# Side-chain edits in a nanobody against a Megamonas DNA alkylation repair enzyme

The nanobody covered a mostly helical surface of its target, a DNA alkylation repair enzyme from Megamonas, where aromatic and aliphatic side chains lay among charged and polar ones. Every structure and effect on binding described here was computed rather than measured.

Target sequence: MQKNNDILQILFSYQDKNYAQFVQKLLPKNIDRENIKIIGIRLPQLRKITKDLVKNDWQEFLNQNTNEYFEQIMLEGFVIAYAPIDVNAKQKLIQNFLPKINNWSICDSFCASFQLKTKDKDLYLSFIKNYLNSPNEYELRFAIVMLLDYYLTEDFADNTLQLVYNTKDISYSVNMAKAWAFSKYFAFYPDKGLKFLQTKSLSKDVFKMTCQKIRDSHRVSSRYKEALKNL

Starting nanobody: QVQLVESGGGMVQPGGSLRLSCAASGFSLSRYHMSWVRRAPGKGPEWVSYIVYPGGEILYADSVKGRFTISRDNAKNTLYLQMNSLKPEDTALYYCARFDYIMIDFDYWGQGTQVTVSS

Here is the predicted structure of the unmutated complex.
């Protein structure tokens, strides 16, 4: 209890109420999301607090942290991702954390915080695959975003494309993550990406989102953006 | 290739008005959350206004409510800040900033335009 109270006091010392209102506008407008409490702390400050926590008493923080505020959940994810522990122990922490994820910002910032070592990629991939059929939209989004963040290198990219293609379109947030993954694949492998879009059956929404993300990408040449018009 | 260029700053007497412009290139301004930020001498940044994608919702800091108006022109890919009833406290370097969904932060800034309010 004292550790949780100390962290909350630190979080509130950085509160920006206008930023909290801005963050509220970013959240999905479904009924469950209107009850999310937001302190209003910018991500760089949260990452600084994370680095201090990981150096000191991060295990006590994880044991006492409550899920009352948006930033408490986000901070917990950051601490799990940064924690200096082996892959198997970290996977247990991830498994316990995933049910707490209730929006895209917590999901995506969590995924971005990992520093996967090459030697651990196969073990993490096996773990990620456990969530590719999840009916929970943020567990499924977690799996897709982990794949697009770390498994689009040449040795994994074609497998990743197939894995993401095979996931179900269960929500808007999943569909956006799928479109993001496909557009990133296209940016790295534009000939293969174009063929994928020409030959595979994507839903109308995911196809439209994917093409829009490719058009908005600064990494895709105008030649390939022009080729999209013929699809 | 992402670029934000602020202009329209200058010297003005208390009670005066200025209109700041932020010309964006390398991206479509209408698809991003945008903000006006100011930095007064010796002080940290103050986020004076946000415009939110996709609905276009607008937020103002209490210090500027009723005096400043944020707007955008999608055809010109330009963000504006109309500043009325200017006070000496509004003296600052004004920046526009773009939200980055990958960084989940406002990480692209222009070089700023100076506003000086003095008699």
């Amino acid at each position: 209890m004292q550790k949780n109270n100390d962290i909350l006091q630190i979080l509130f010392s950085y509160q920006d109420k206008n930023y909290a209102q801005f963050v509220q506008k970013l959240l999905p407008k479904n009924i469950d999301r209107e009850n999310i409490k937001i302190i209003g702390i910018r991500l760089p400050q949260l990452r600084k607090i994370t680095k201090d926590l990981v150096k000191n008493d991060w295990q006590e923080f994880l044991n006492q942290n409550t899920n009352e505020y948006f930033e408490q959940i986000m901070l917990e994810g950051f601490v799990i991702a940064y924690a200096p522990i082996d892959v198997n122990a970290k996977q247990k922490l991830i498994q316990n954390f995933l049910p707490k994820i209730n929006n895209w910002s917590i999901c995506d910032s969590f995924c971005a915080s990992f520093q996967l070592k090459t030697k651990d990629k196969d073990l993490y991939l096996s773990f990620i695959k456990n969530y590719l059929n999840s009916p929970n939209e943020y567990e499924l989004r977690f799996a897709i975003v982990m794949l697009l963040d770390y498994y689009l290198t040449e040795d994994f990219a074609d497998n990743t494309l197939q894995l993401v293609y095979n996931t179900k379109d269960i929500s808007y947030s999943v569909n956006m993550a799928k479109a993001w993954a496909f557009s990133k694949y296209f940016a790295f492998y534009p000939d293969k990406g174009l063929k994928f879009l020409q030959t595979k059956s994507l839903s109308k929404d995911v196809f439209k989102m994917t093409c829009q993300k490719i058009r908005d990408s600064h990494r895709v040449s105008s030649r390939y953006k022009e080729a999209l018009k013929n699809l | 290739q992402v670029q934000l260029v602020e202009s329209g700053g200058g010297m003005v007497q208390p009670g005066g008005s200025l209109r700041l412009s932020c010309a964006a290139s390398g991206f479509s301004l209408s698809r991003y959350h945008m903000s006006w930020v100011r930095r007064a001498p010796g002080k940290g940044p103050e986020w004076v206004s946000y415009i939110v994608y996709p609905g276009g919702e607008i937020l103002y800091a209490d210090s500027v409510k009723g005096r400043f108006t944020i707007s955008r022109d999608n055809a010109k890919n330009t963000l504006y800040l109309q500043m009325n009833s200017l006070k000496p406290e509004d003296t600052a370097l004004y920046y526009c900033a773009r939200f980055d969904y990958i960084m989940i932060d406002f990480d692209y800034w222009g070089q700023g335009t100076q506003v000086t309010v003095s008699s």

Numbering runs sequentially along each chain and follows no antibody scheme. Each step was made on the incumbent, the best design up to that point.

## 1. I104F

I104F enlarged a CDR3 residue that rested against target L43, D108 and S109. With this edit made, predicted binding stayed about level, and the starting design remained the incumbent. The ring reached target V23, L26, L43, F70, W104 and S105, while binder I102 met target W180. The site apparently had room for an aromatic group without rewarding it.

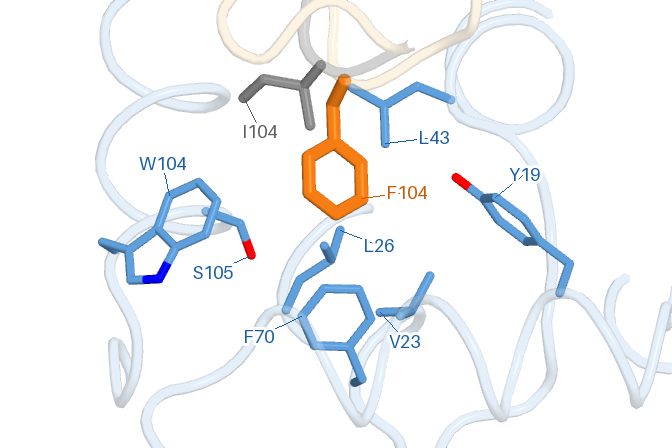
I104F, with the old side chain in gray, the new one in orange, and target residues including L43, F70 and W104 in blue. These views use one predicted model apiece and draw its polar contacts as dashes; the discussion ignores those that don't recur across predictions.

## 2. Y50N

Y50N replaced a CDR2 tyrosine that lay against target N18, Y19 and F22 and hydrogen-bonded to target R42. The variant complex was predicted to hold together far less tightly than the incumbent's, and the edit was dropped. The binder could not be placed reliably. Asparagine probably lacked the reach and aromatic surface to cover this patch.

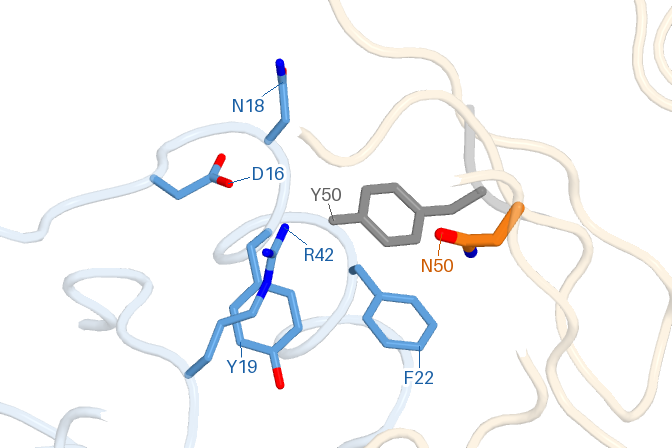
Y50N beside target N18, Y19, F22 and R42.

## 3. V52L and Y101I

V52L changed a CDR2 contact with target F22 and K25, and Y101I replaced a CDR3 residue that only grazed target W104. Carrying both, the binder was predicted to bind better and became the incumbent.

L52 kept the same partners, I101 settled against target W104, and binder I102 met target W180. The salt bridge from binder E57 to target K29 was lost, as was the packing of binder R31 and I104 against target Q212 and D108, respectively. A closer hydrophobic fit may have outweighed these losses, but neither edit was tested alone.

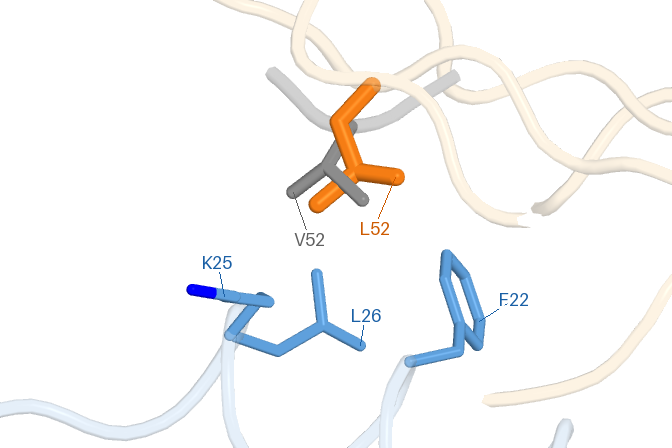
V52L beside target F22, K25 and L26.

## 4. R31Q

R31Q neutralized a CDR1 residue that formed a salt bridge with target D216. Following this edit, the binder was predicted to bind more weakly, so R31 stayed. Glutamine only brushed target Q212 and D216. Losing the charge pair probably cost more than was gained elsewhere, where the binder's G26 backbone hydrogen-bonded to target H218 and its F106 met target F22.

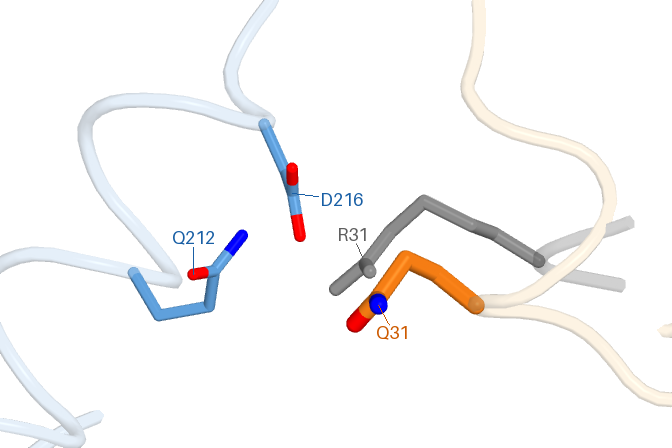
R31Q near target Q212 and D216.

## 5. I102S

I102S put a small polar residue where CDR3 leaned on target W180. When this edit was made, predicted binding went up, and the variant became the incumbent. Serine made only light contact with W180, while binder framework residue A61 came against target N18. The smaller side chain may have let the binder sit differently, though the contacts did not clearly explain the gain.

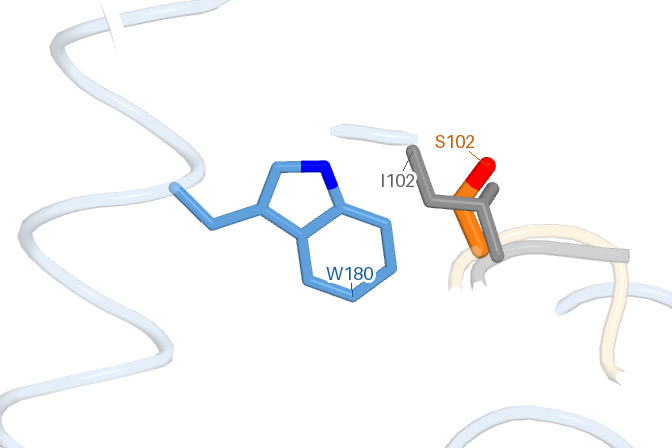
I102S beside target W180.

## 6. I104L

I104L moved the branch point of a side chain now nestled among target L43, W104, S105 and S109. The modelled complex was less tight than the incumbent's, and isoleucine was retained. Leucine kept the same partners, and binder Y50 hydrogen-bonded to target R42. However, target N18 lost its backbone hydrogen bond with binder W47 and its contact with binder A61. The altered shape may have shifted the framework.

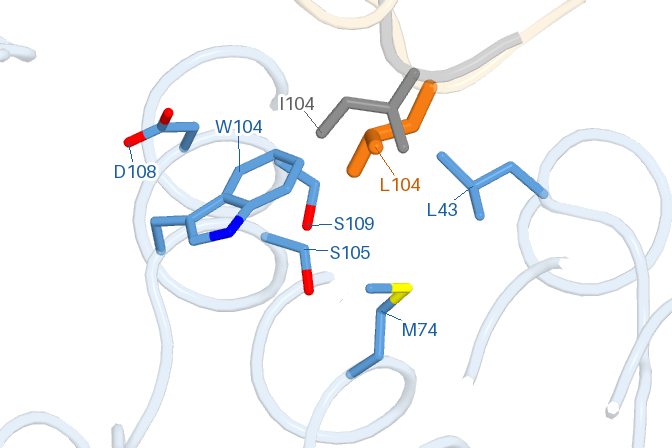
I104L among target L43, W104, S105 and S109.

## 7. F99M

F99M removed a CDR3 ring that pressed against target F22 and L26. Carrying methionine, the binder was predicted to bind far worse than the incumbent, which was kept. No dependable bound arrangement emerged. A flexible chain was probably a poor substitute for a flat, rigid ring on this hydrophobic patch.

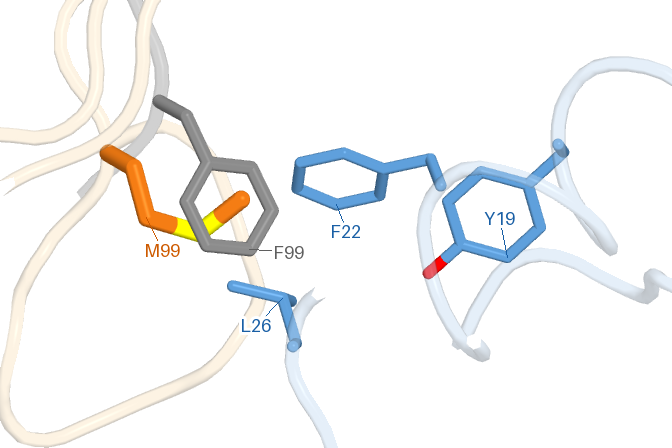
F99M near target Y19, F22 and L26.

## 8. H33F and F99M

H33F in CDR1 was paired with F99M, changing two residues that both contacted target F22 and L26. Following these edits, computed binding was far weaker, and neither was kept. The binder's position was again uncertain. A phenylalanine at 33 evidently did not rescue the loss at 99, although its effect alone remained unknown.

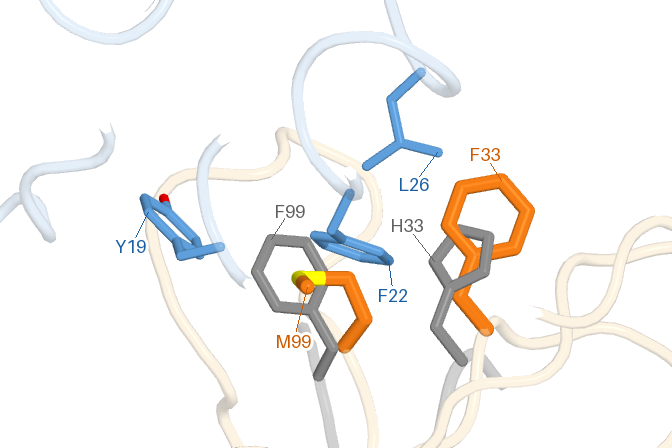
H33F and F99M with target Y19, F22 and L26.

## 9. I104G

I104G removed the binder side chain lying against target L43, W104, S105 and S109. With this edit made, predicted binding fell sharply, and the incumbent stood. Glycine only skimmed target Y19 and L43, and binder A61 left target N18. The edit likely left a hydrophobic space unfilled and may also have loosened CDR3.

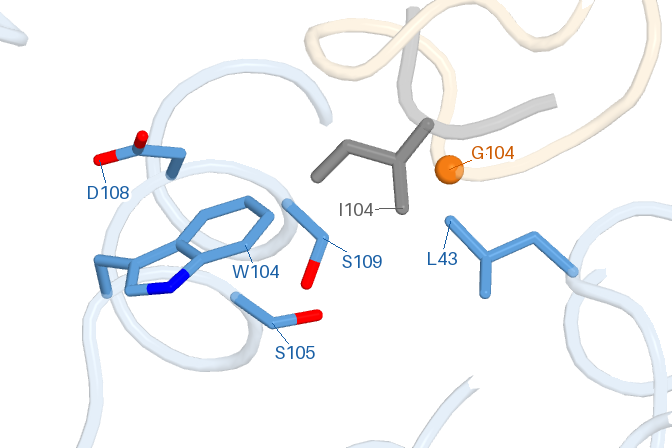
I104G among target L43, W104, S105 and S109.

## 10. D105A

D105A trimmed a CDR3 aspartate that sat against target P44. The resulting complex was predicted to be far less tight than the incumbent's and was set aside. Alanine scarcely reached P44, and binder A61 lost target N18, although binder Y50 gained a hydrogen bond to target R42. Both lost bulk and lost negative charge near that arginine could have contributed.

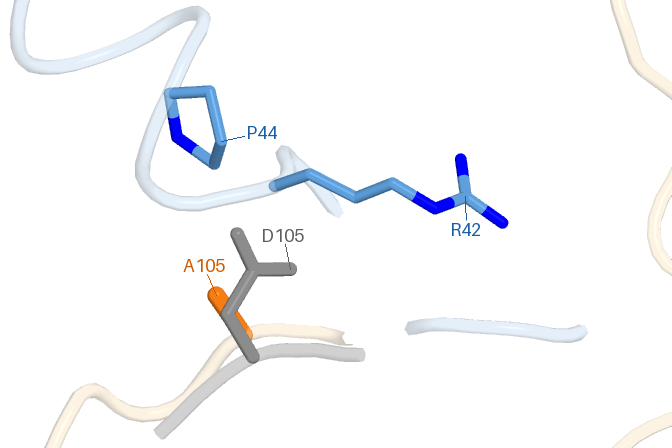
D105A beside target R42 and P44.

## 11. F99L and F106L

F99L and F106L replaced two CDR3 rings, the first touching target F22 and L26 and the second target F22. Carrying both leucines, the binder was expected to bind far worse, so the rings stayed. Its placement was too uncertain to assign contacts. The result fitted a preference for aromatic packing around target F22, but the two effects could not be separated.

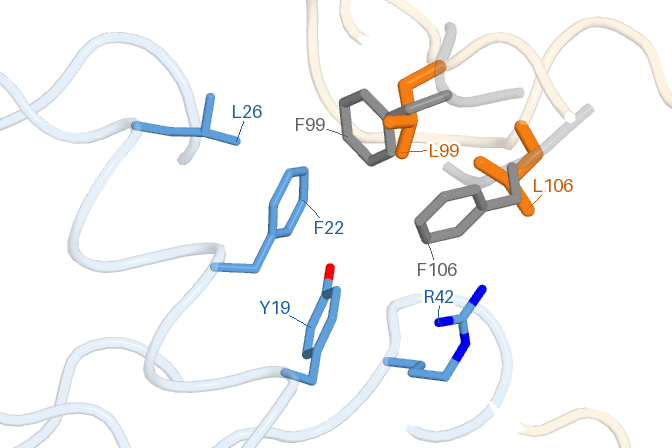
F99L and F106L near target Y19, F22, L26 and R42.

## 12. I101F and D105N

I101F enlarged the binder residue touching target W104, while D105N neutralized the one touching target P44. Following these edits, the binder was predicted to bind far more weakly, and both were discarded. There was no trustworthy model of the complex. Crowding at 101, lost charge at 105, or both might have been responsible.

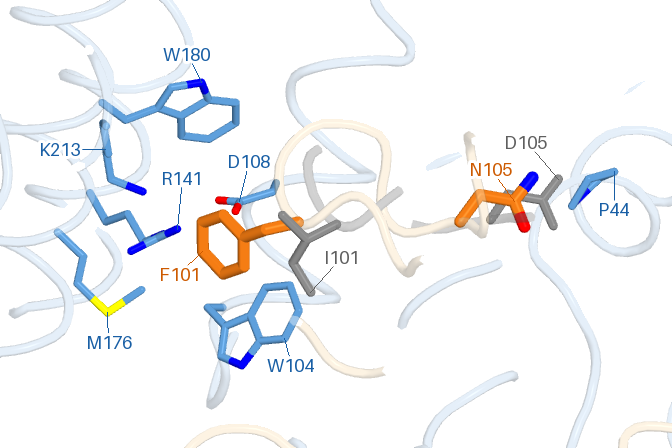
I101F and D105N with target residues including P44, W104 and W180.

## 13. D105I

D105I exchanged the aspartate beside target P44 for a branched hydrophobic residue. Once this edit was made, predicted binding went down, and aspartate was retained. Isoleucine preserved the P44 contact. The binder's G26 backbone and Y50 gained hydrogen bonds to target H218 and R42, respectively, while its W47 and A61 lost their interactions with target N18. The milder loss than with alanine suggested that bulk helped but could not replace the carboxylate.

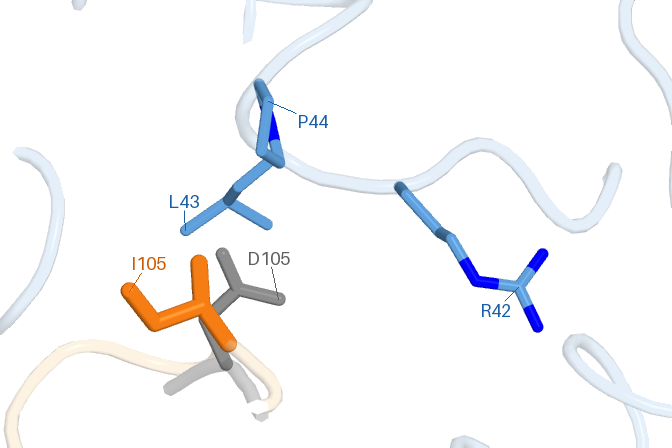
D105I beside target R42, L43 and P44.

## 14. E57Y

E57Y replaced a CDR2 glutamate that lay along target K25 and formed a salt bridge with it. The variant complex was computed to be less tight than the incumbent's, so E57 stayed. Tyrosine still touched K25 but could not pair with its charge, a likely reason for the loss. Binder L59 also lost contact with that lysine, and binder W47 and A61 lost their interactions with target N18.

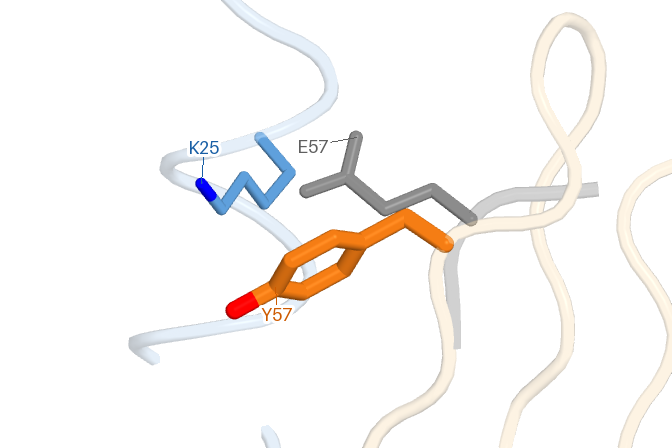
E57Y beside target K25.

## 15. I58K

I58K placed a positive charge at a CDR2 position with no consistent target contact. Carrying lysine, the binder was predicted to bind better and became the incumbent. K58 made no lasting contact either. Elsewhere, binder V2 met target H218, binder R98 hydrogen-bonded to that histidine, and binder R31 rested against target Q212, while binder L59 left target K25. The benefit was presumably indirect, and the contacts did not reveal its cause.

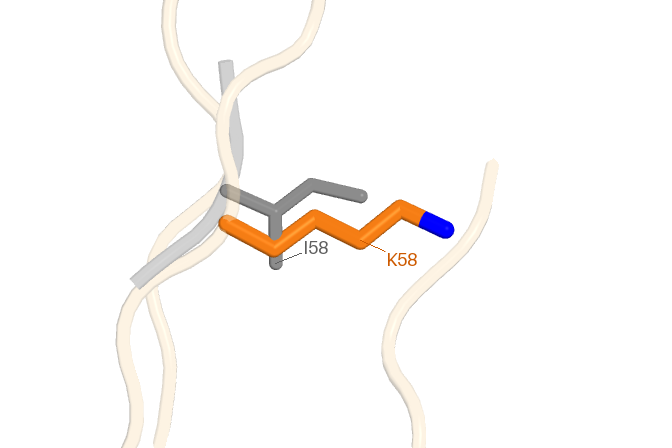
I58K, with no target residue close enough to be drawn.

## The final design and what the target favored

The best design carried V52L, I58K, Y101I and I102S. It was predicted to bind far better than the start, with a confidently modelled interface.

Final nanobody: QVQLVESGGGMVQPGGSLRLSCAASGFSLSRYHMSWVRRAPGKGPEWVSYILYPGGEKLYADSVKGRFTISRDNAKNTLYLQMNSLKPEDTALYYCARFDISMIDFDYWGQGTQVTVSS

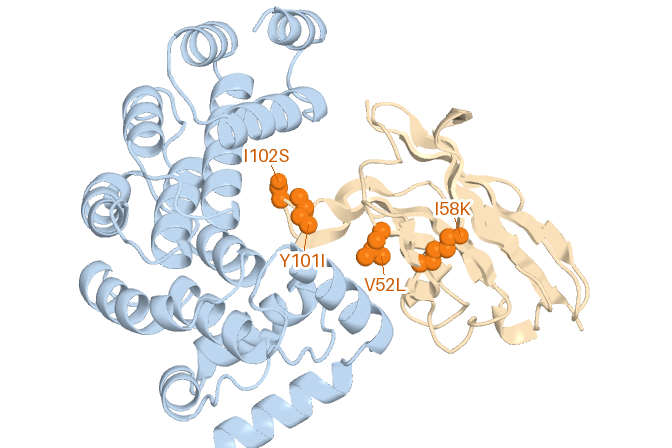
The whole final complex, with the target in pale blue, the binder in pale orange, and side chains that differ from the start as orange spheres.

The predictions favored aromatic residues at binder positions 50 and 99, which covered the patch around target F22 together with binder H33, L52 and L59. Binder position 104 needed hydrophobic bulk near target L43, where isoleucine and phenylalanine fared alike and leucine did less well. L52 and I101 were favored as a pair, as were a small serine at 102 and a lysine at 58, outside the contact surface.

They also favored complementary charges: binder R31 with target D216, binder E57 with target K25, and binder D105 with target R42, all salt bridges in the final model. The edits to avoid were those that neutralized these residues, removed the rings at 50 or 99, or emptied position 104.